# Side-chain swaps in a minibinder against a family C39 peptidase

The target is a toxin secretion ABC transporter ATP-binding protein subunit/permease / peptidase, family C39, from Gammaproteobacteria.

Target sequence: MLKVILQTEITECGLACIGMVASNYGYMSDLTMLRNQFKISSQGANLKQLMDIASKLELAGRALQLDMVDISKLQLPCILHWDLNYFVVLKSVGKKSITVLDPAVGEVKYTRAEFSKHFTGIALELTPTEKFEEKRLRVP

Starting binder sequence: MSERRADELAERALDMFIRVNGVRRAGGRSLKRLVRRLTRLFLNEDDEYEDADSAYEFFERLLRF

Structure prediction before any mutation:
């Protein structure tokens, strides 16, 4: 079940996003567990480093540049580059609104116009590999 | 630096970012917003961002989260 994971430091927004996407596929963690497992520098992690972290959780990453007309084609949930130096999770794309999970505040809904002002056009799709089921913490 | 120069550096820094991170390019009104934000940052910095490598290092540091 896709869970909201809030950051405690702005440099942890990407790590929180990875945790939220992983929770959708049954890998349940919190920011403390992720921080201990993956050492993020005091300056944070770039997109390449986030893809490497996801890969270690058996989530294959695919970085894309796309227009707003293609946003509904993304594999959900996925990570979006936001504004200049931030990441959020794209939860759903509806007809009238787009729902994101923001590591700073939680779930937020945007109109397409408002979303377009923040979404830079770069997305990171994360999908489980063949080994992901072996990585899961628990089967209910 | 001039606005044209700042815009040129922002475009080159973003192109380097896309290349380094393996981003597949499909087009992008949204990337134009990112270029504009970088251009504004370069215009407001009163320093030595005179080539793409220096501008990219600054930009890449901003993308660390």

All structures and effects on binding described here are computed predictions, not laboratory measurements.

Trial 1. A26R and R64Q alter two loop residues of the starting binder, whose placement on the target is too uncertain to assign contacts. Following these swaps, the predicted complex is more stable. R26 forms a backbone hydrogen bond with target Q65, despite lying near the like-charged target R62, and Q64 rests against target Q43. Either swap could be responsible. This variant becomes the template, the best design so far, on which further swaps are made.

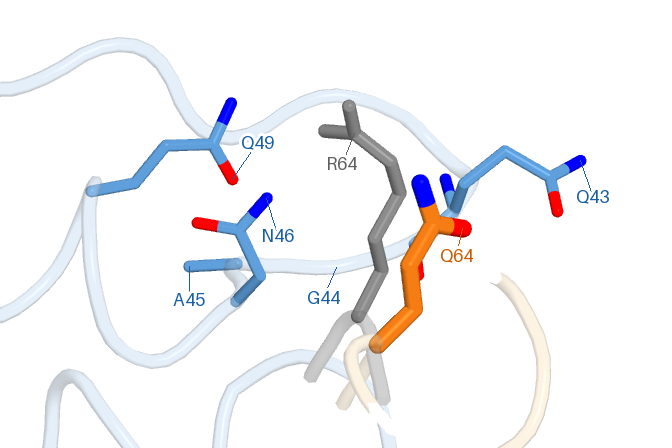
R64Q beside target Q43 to N46, with the old side chain gray, the new one orange and target residues blue. These views use one predicted model apiece and draw its polar contacts as dashes; some don't hold up in repeat predictions, and the text doesn't count them.

Trial 2. N21E and L34N replace a helix 1 asparagine that touches target L47 and hydrogen-bonds to the target K48 backbone, and a helix 2 leucine lying against target T120. In the template, the pair seems strongly unfavorable to predicted binding and is dropped. No reliable pose remains. Glutamate cannot donate a side-chain hydrogen bond as asparagine can, and N34 plausibly gives up a nonpolar contact.

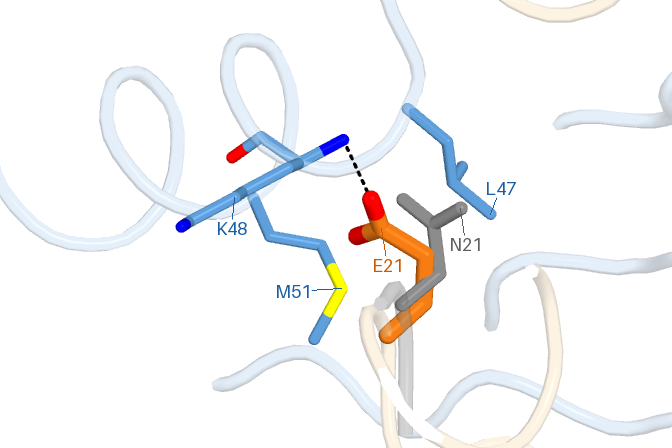
N21E near target L47, K48 and M51.

Trial 3. R25Y and R29N remove a loop arginine that grazes target Q65 and a helix 2 arginine whose backbone hydrogen-bonds to target D67. Modeling suggests that the binder loses affinity, so the template stands. The variant cannot be placed with confidence. Neither old side chain makes much contact, so the contacts leave this loss unexplained.

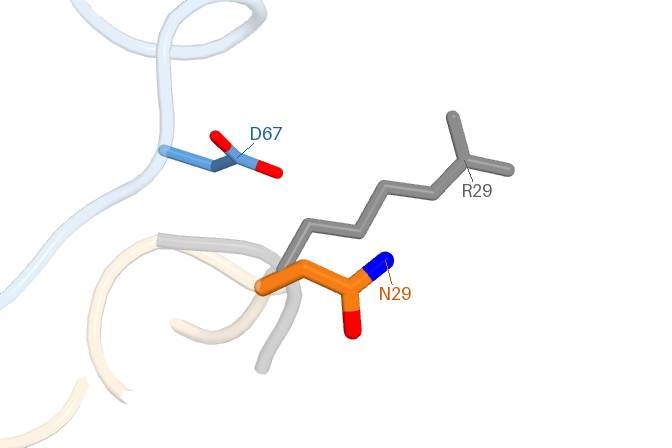
R29N next to target D67.

Trial 4. V23Y and L62V change two loop residues: V23 sits on target A63, L64 and Q65, while L62 touches target H81 and L84 and hydrogen-bonds to the former through its backbone. The variant's predicted engagement likely fades, and it is set aside. Its binding position is unresolved. Tyrosine may be too bulky against the target strand, or valine too short to replace leucine.

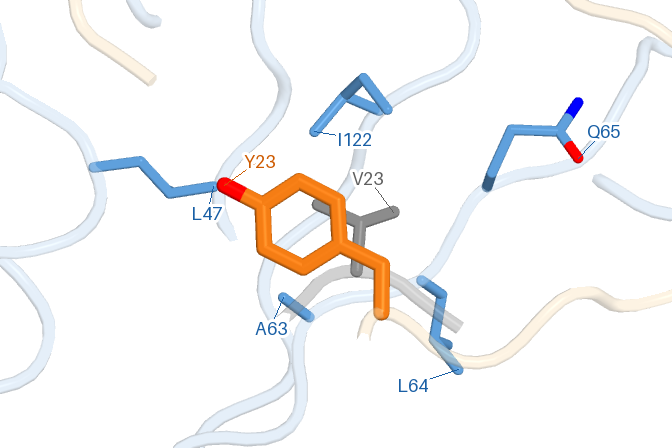
V23Y with target L47, A63, L64, Q65 and I122.

Trial 5. R24E reverses the charge of a loop residue that lies near target R62, touches target L64 and pairs with the backbone of target A63 and Q65. T39V changes a helix 2 residue with no steady target contact. Predicted binding holds about steady, and neither swap is adopted. E24 keeps the pairing and forms a salt bridge with target R62, while binder L31 reaches target I122. Binder N21, L34 and L38 lose contacts with target K48, T120 and L84, respectively, which may offset those gains.

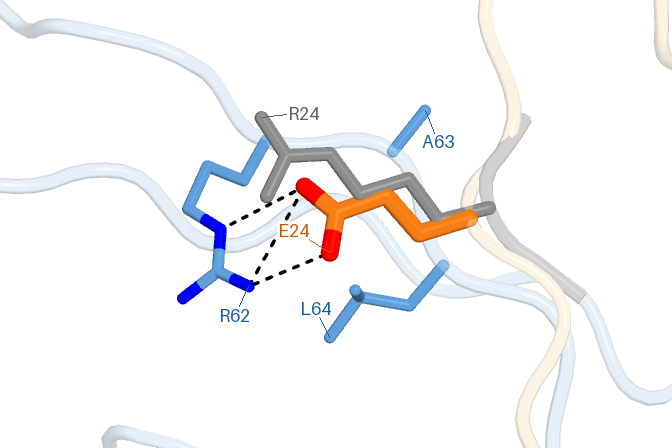
R24E alongside target R62, A63 and L64.

Trial 6. N21D and L38E put acids in place of the asparagine at target L47 and K48 and a helix 2 leucine touching target L84. The computed complex is far less stable, and the template is unchanged. No dependable pose emerges. Burying a charge against leucine is probably costly, and both acids tried at position 21 accompany large losses, though neither is tested alone.

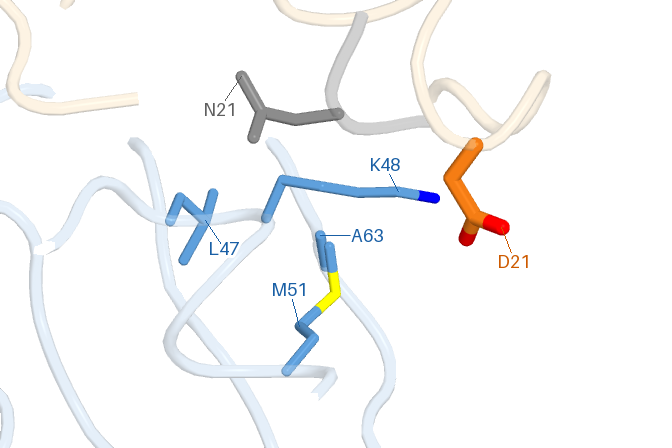
N21D, overlaid on the template's pose, near target L47, K48 and M51.

Trial 7. V23Y and L62W enlarge the valine on target A63 to Q65 and the leucine on target H81 and L84. Together they appear highly unfavorable to modeled binding and are discarded. The binder has no well-defined placement. Only position 62 differs from trial 4, suggesting that, alongside Y23, tryptophan fits even less well than valine.

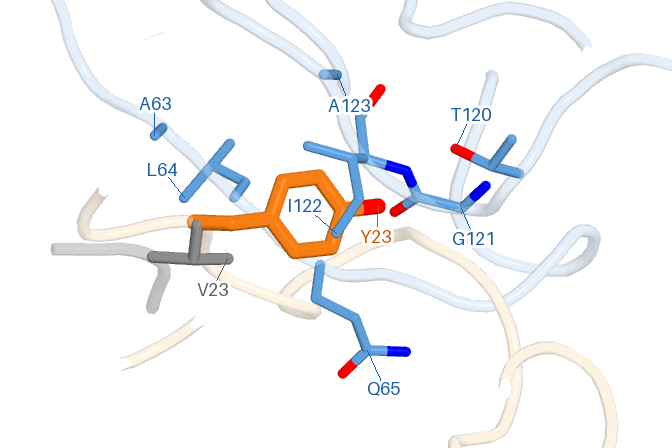
V23Y, superposed on the template's pose, with target A63 to Q65 and T120 to A123.

Trial 8. F17K, R26N, G28K and L62Y are combined. In the template, helix 1 residue F17 touches target I122, the backbones of R26 and G28 hydrogen-bond to target Q65 and D67, respectively, and L62 meets target H81 and L84. Modeling indicates a large loss of affinity, and the template stays. New contacts cannot be assigned. Charge at a nonpolar contact, or crowding at positions 28 and 62, could contribute.

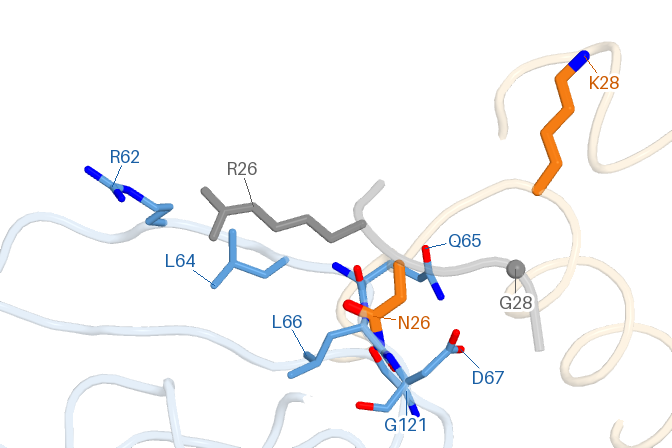
R26N and G28K, laid onto the template's pose, by target R62, Q65 and D67.

Trial 9. V23L and R24L alter the loop along target A63 to Q65, and R61V changes a helix 3 residue without steady contact. F65Y modifies the terminal ring, which touches target C13, N85, Y86 and F87 while its backbone bonds to target A45. Predicted engagement likely fades sharply, so none is kept. The pose becomes uncertain. Since leucine and tyrosine both exceed valine in size, position 23 may have little spare room, although the other swaps confound this reading.

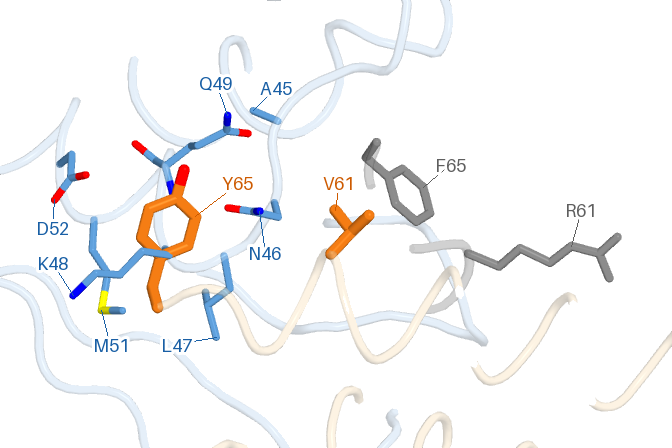
F65Y and R61V, overlaid on the template's pose, near target A45 to Q49.

Trial 10. N21Q, L38R, L62V and F65Y affect, in order, the contacts with target L47 and K48, with L84, with H81 and L84, and with the patch around C13 and F87. Computed binding deteriorates greatly, and the template is retained. No trustworthy placement is found. As in trial 6, a charge replaces binder L38, consistent with target L84 preferring a nonpolar partner, but no single cause is isolated.

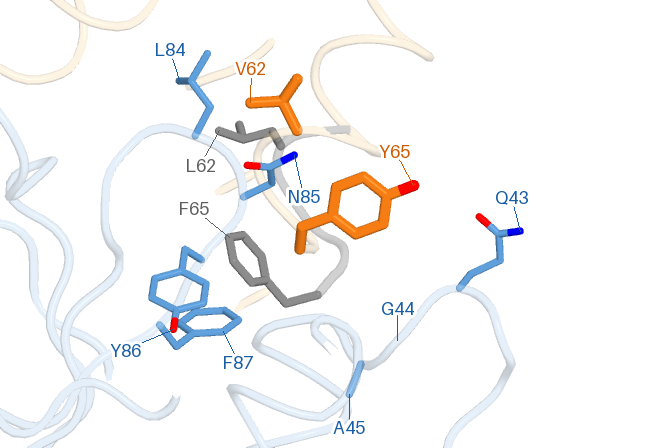
F65Y and L62V, superposed on the template's pose, with target Q43 to A45 and L84 to F87.

Trial 11. R24E, at the arginine near target R62, is paired with L41V, which shortens a helix 2 residue touching target L84. Following these swaps, the predicted complex is more stable, and the variant becomes the template. E24 lies against target R62 and forms a salt bridge with it, keeping the backbone pairing. V41 only brushes target L84, binder Q64 reaches target N46, and binder N21 loses its bond to target K48. Replacing repulsion with attraction plausibly helps, but trial 5 shows that the result depends on the accompanying swap.

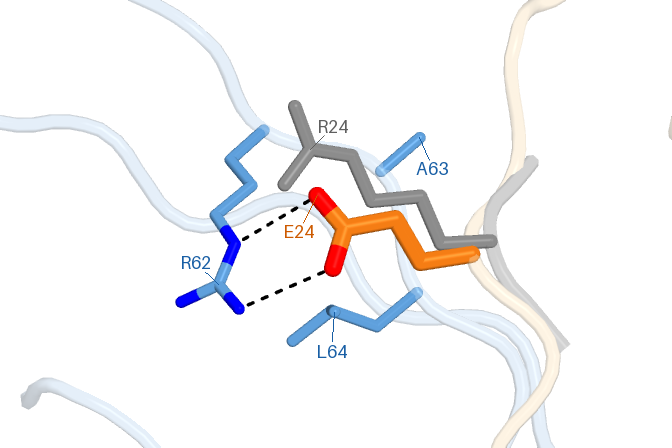
R24E against target R62, A63 and L64.

Trial 12. V23A trims the valine on target A63 to Q65, and G27K adds a side chain to a loop glycine whose backbone bonds to target Q65. The swaps seem very unfavorable to predicted binding and are rejected. The model no longer settles on a pose. Smaller and larger residues at position 23 now both accompany losses, hinting at a close fit for valine. The loop may also need glycine's backbone freedom.

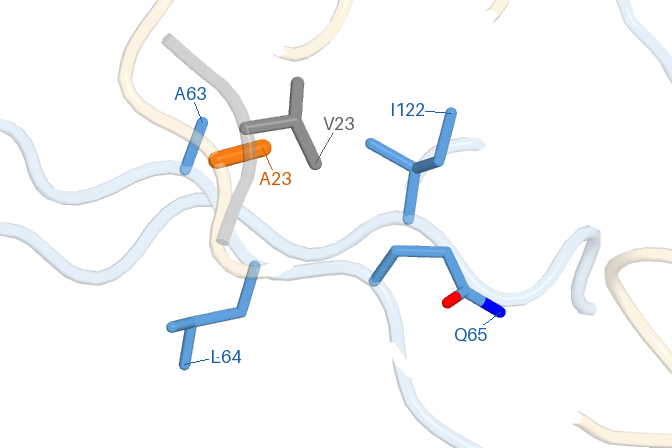
V23A beside target A63, L64, Q65 and I122.

Trial 13. R26L, R33E, L63R and Q64G are made together. Beforehand, R26 lies by target R62, Q65 and L66, helix 2 residue R33 grazes target S116, L63 touches target H81, and Q64 touches target A45 and N46. Modeling suggests reduced affinity, so the template stands. L26 contacts target L64, L66, K73 and L74, and E33 has no steady partner. R63 bonds to the target Q43 backbone and takes over the contacts of Q64, while G64 makes only glancing ones. Binder G27 and G28 lose hydrogen bonds to target Q65 and D67, which may outweigh the added packing.

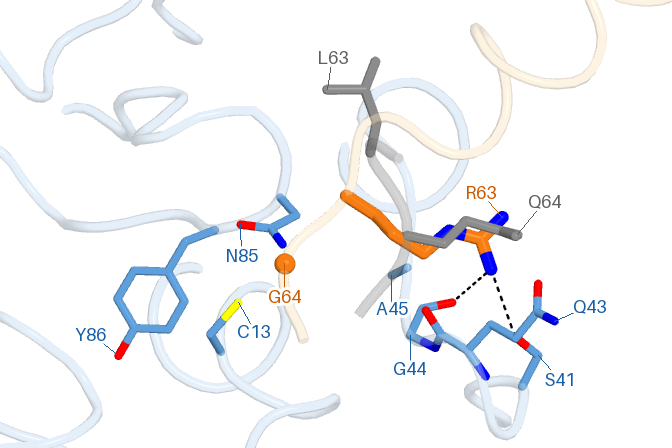
L63R and Q64G among target C13, Q43, G44, A45 and N85.

Trial 14. R29H and L31M alter helix 2, where the R29 backbone bonds to target D67 and L31 rests on target Q65. The variant's modeled engagement likely weakens, and it is not retained. M31 preserves its contact and binder R33 settles against target S116, but H29 scarcely reaches target D67. Together with trial 3, this hints that arginine at position 29 helps hold the helix near that acid.

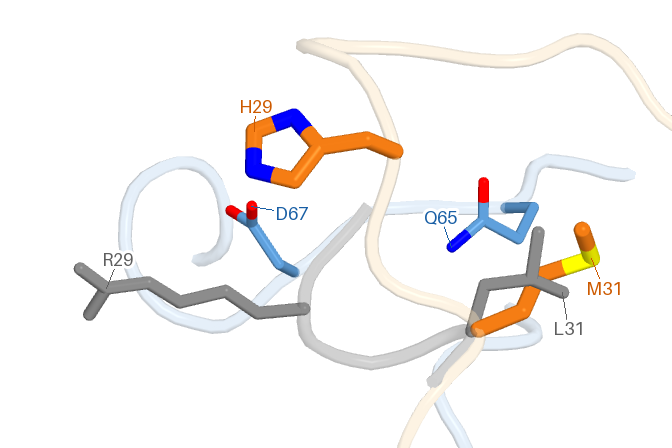
R29H and L31M at target Q65 and D67, with the old binder laid onto the new pose.

Trial 15. A10M changes a helix 1 residue without steady target contact, and L63P replaces the C-terminal loop leucine touching target H81. Predicted binding improves greatly, and both swaps enter the template. M10 still has no steady partner, and P63 only skims target Q43, L84 and N85. Elsewhere, binder R37 trades a bond to the target K117 backbone for a salt bridge with target D83 and contact with target L84. Binder Q64 bonds to the target I10 backbone, while binder N21 and E24 lose some packing. The effect appears indirect: proline may restrain the tail, or methionine may adjust the fold.

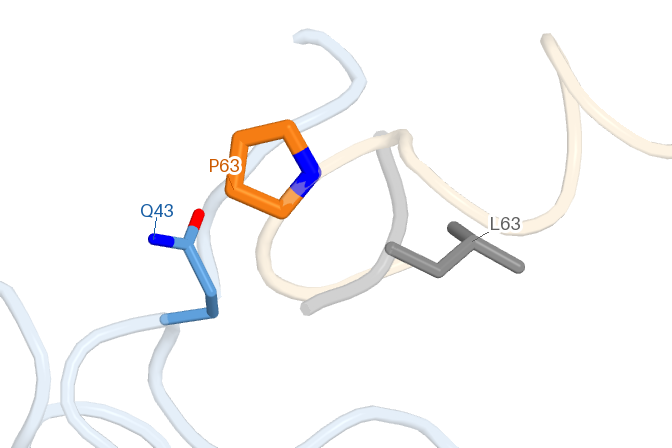
L63P near target Q43, with the old binder superposed on the new pose.

Trial 16. I18L, L31F, R33Q and R37W span helices 1 and 2. I18 has no steady contact, L31 touches target Q65, R33 bonds to the target S116 backbone, and R37 forms a salt bridge with target D83 and touches target L84. The computed complex is more stable, and all four swaps are carried forward. L18 and F31 both meet target Q65, Q33 has no steady partner, and W37 spreads over target D83, L84, H118 and T120. Binder E24 and L38 gain packing, while binder F17 and F65 lose some. The broad indole ring may more than repay the lost salt bridge, though its contribution is not isolated.

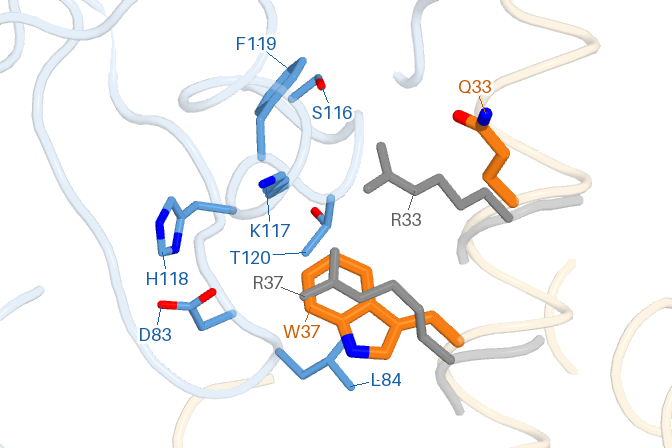
R37W and R33Q with target D83, L84 and S116 to T120.

Trial 17. S30Y replaces a helix 2 serine that hydrogen-bonds to target Q65, L66 and D67, and W37K removes the ring covering target D83, L84, H118 and T120. The pair seems unfavorable to predicted binding and is dropped. Y30 touches target D67, M68 and F119 to G121 and bonds to the target S116 backbone, but the serine's side-chain bonds disappear. K37 makes only faint contacts. The tyrosine's new contacts probably cannot make up for the combined losses.

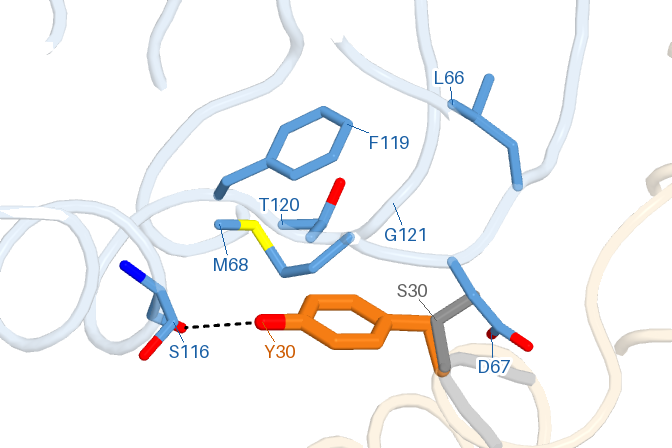
S30Y among target L66, D67, M68, S116 and F119 to G121.

The best design overall is the template from trial 16. It has a confidently modeled interface and is predicted to bind far better than the start. It carries A10M, I18L, R24E, A26R, L31F, R33Q, R37W, L41V, L63P and R64Q.

Final binder sequence: MSERRADELMERALDMFLRVNGVERRGGRSFKQLVRWLTRVFLNEDDEYEDADSAYEFFERLPQF

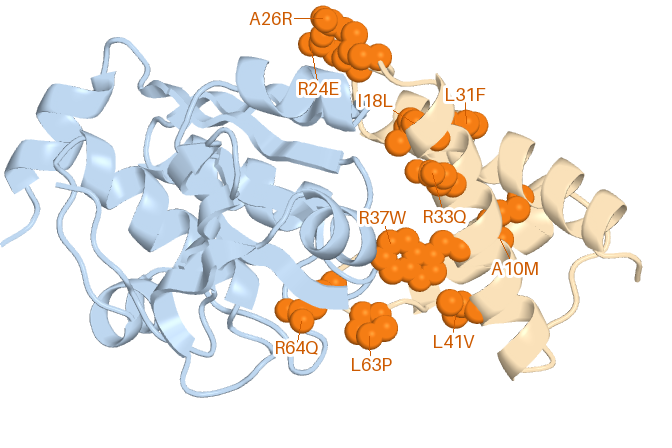
The final complex, with the target pale blue, the binder pale orange and side chains that differ from the start as orange spheres.

The predictions favor a binder whose loop at positions 23 to 27 pairs with the backbone of target strand R62 to Q65. Because swaps always come in groups, individual preferences remain inferences. The loop appears best served by valine at 23, an acid at 24 facing target R62, and glycine at 27. Binder G28, R29 and a small hydrogen-bonding S30 then seat helix 2 on target D67. Nonpolar side chains supply the packing: L18 and F31 on target Q65, L34 on target T120 and I122, and a large aromatic W37 with L38 around target L84. In the tail, the favored arrangement has proline at 63, a polar Q64 bonding to the backbone of target I10 and N85, and F65 against target H81 and L84.

The predictions argue against resizing binder residues 23 or 62, acids at 21, charges at 17 or 38, and long side chains at 27 or 28. They also disfavor extra packing that comes at the expense of hydrogen bonds to target Q65 and D67.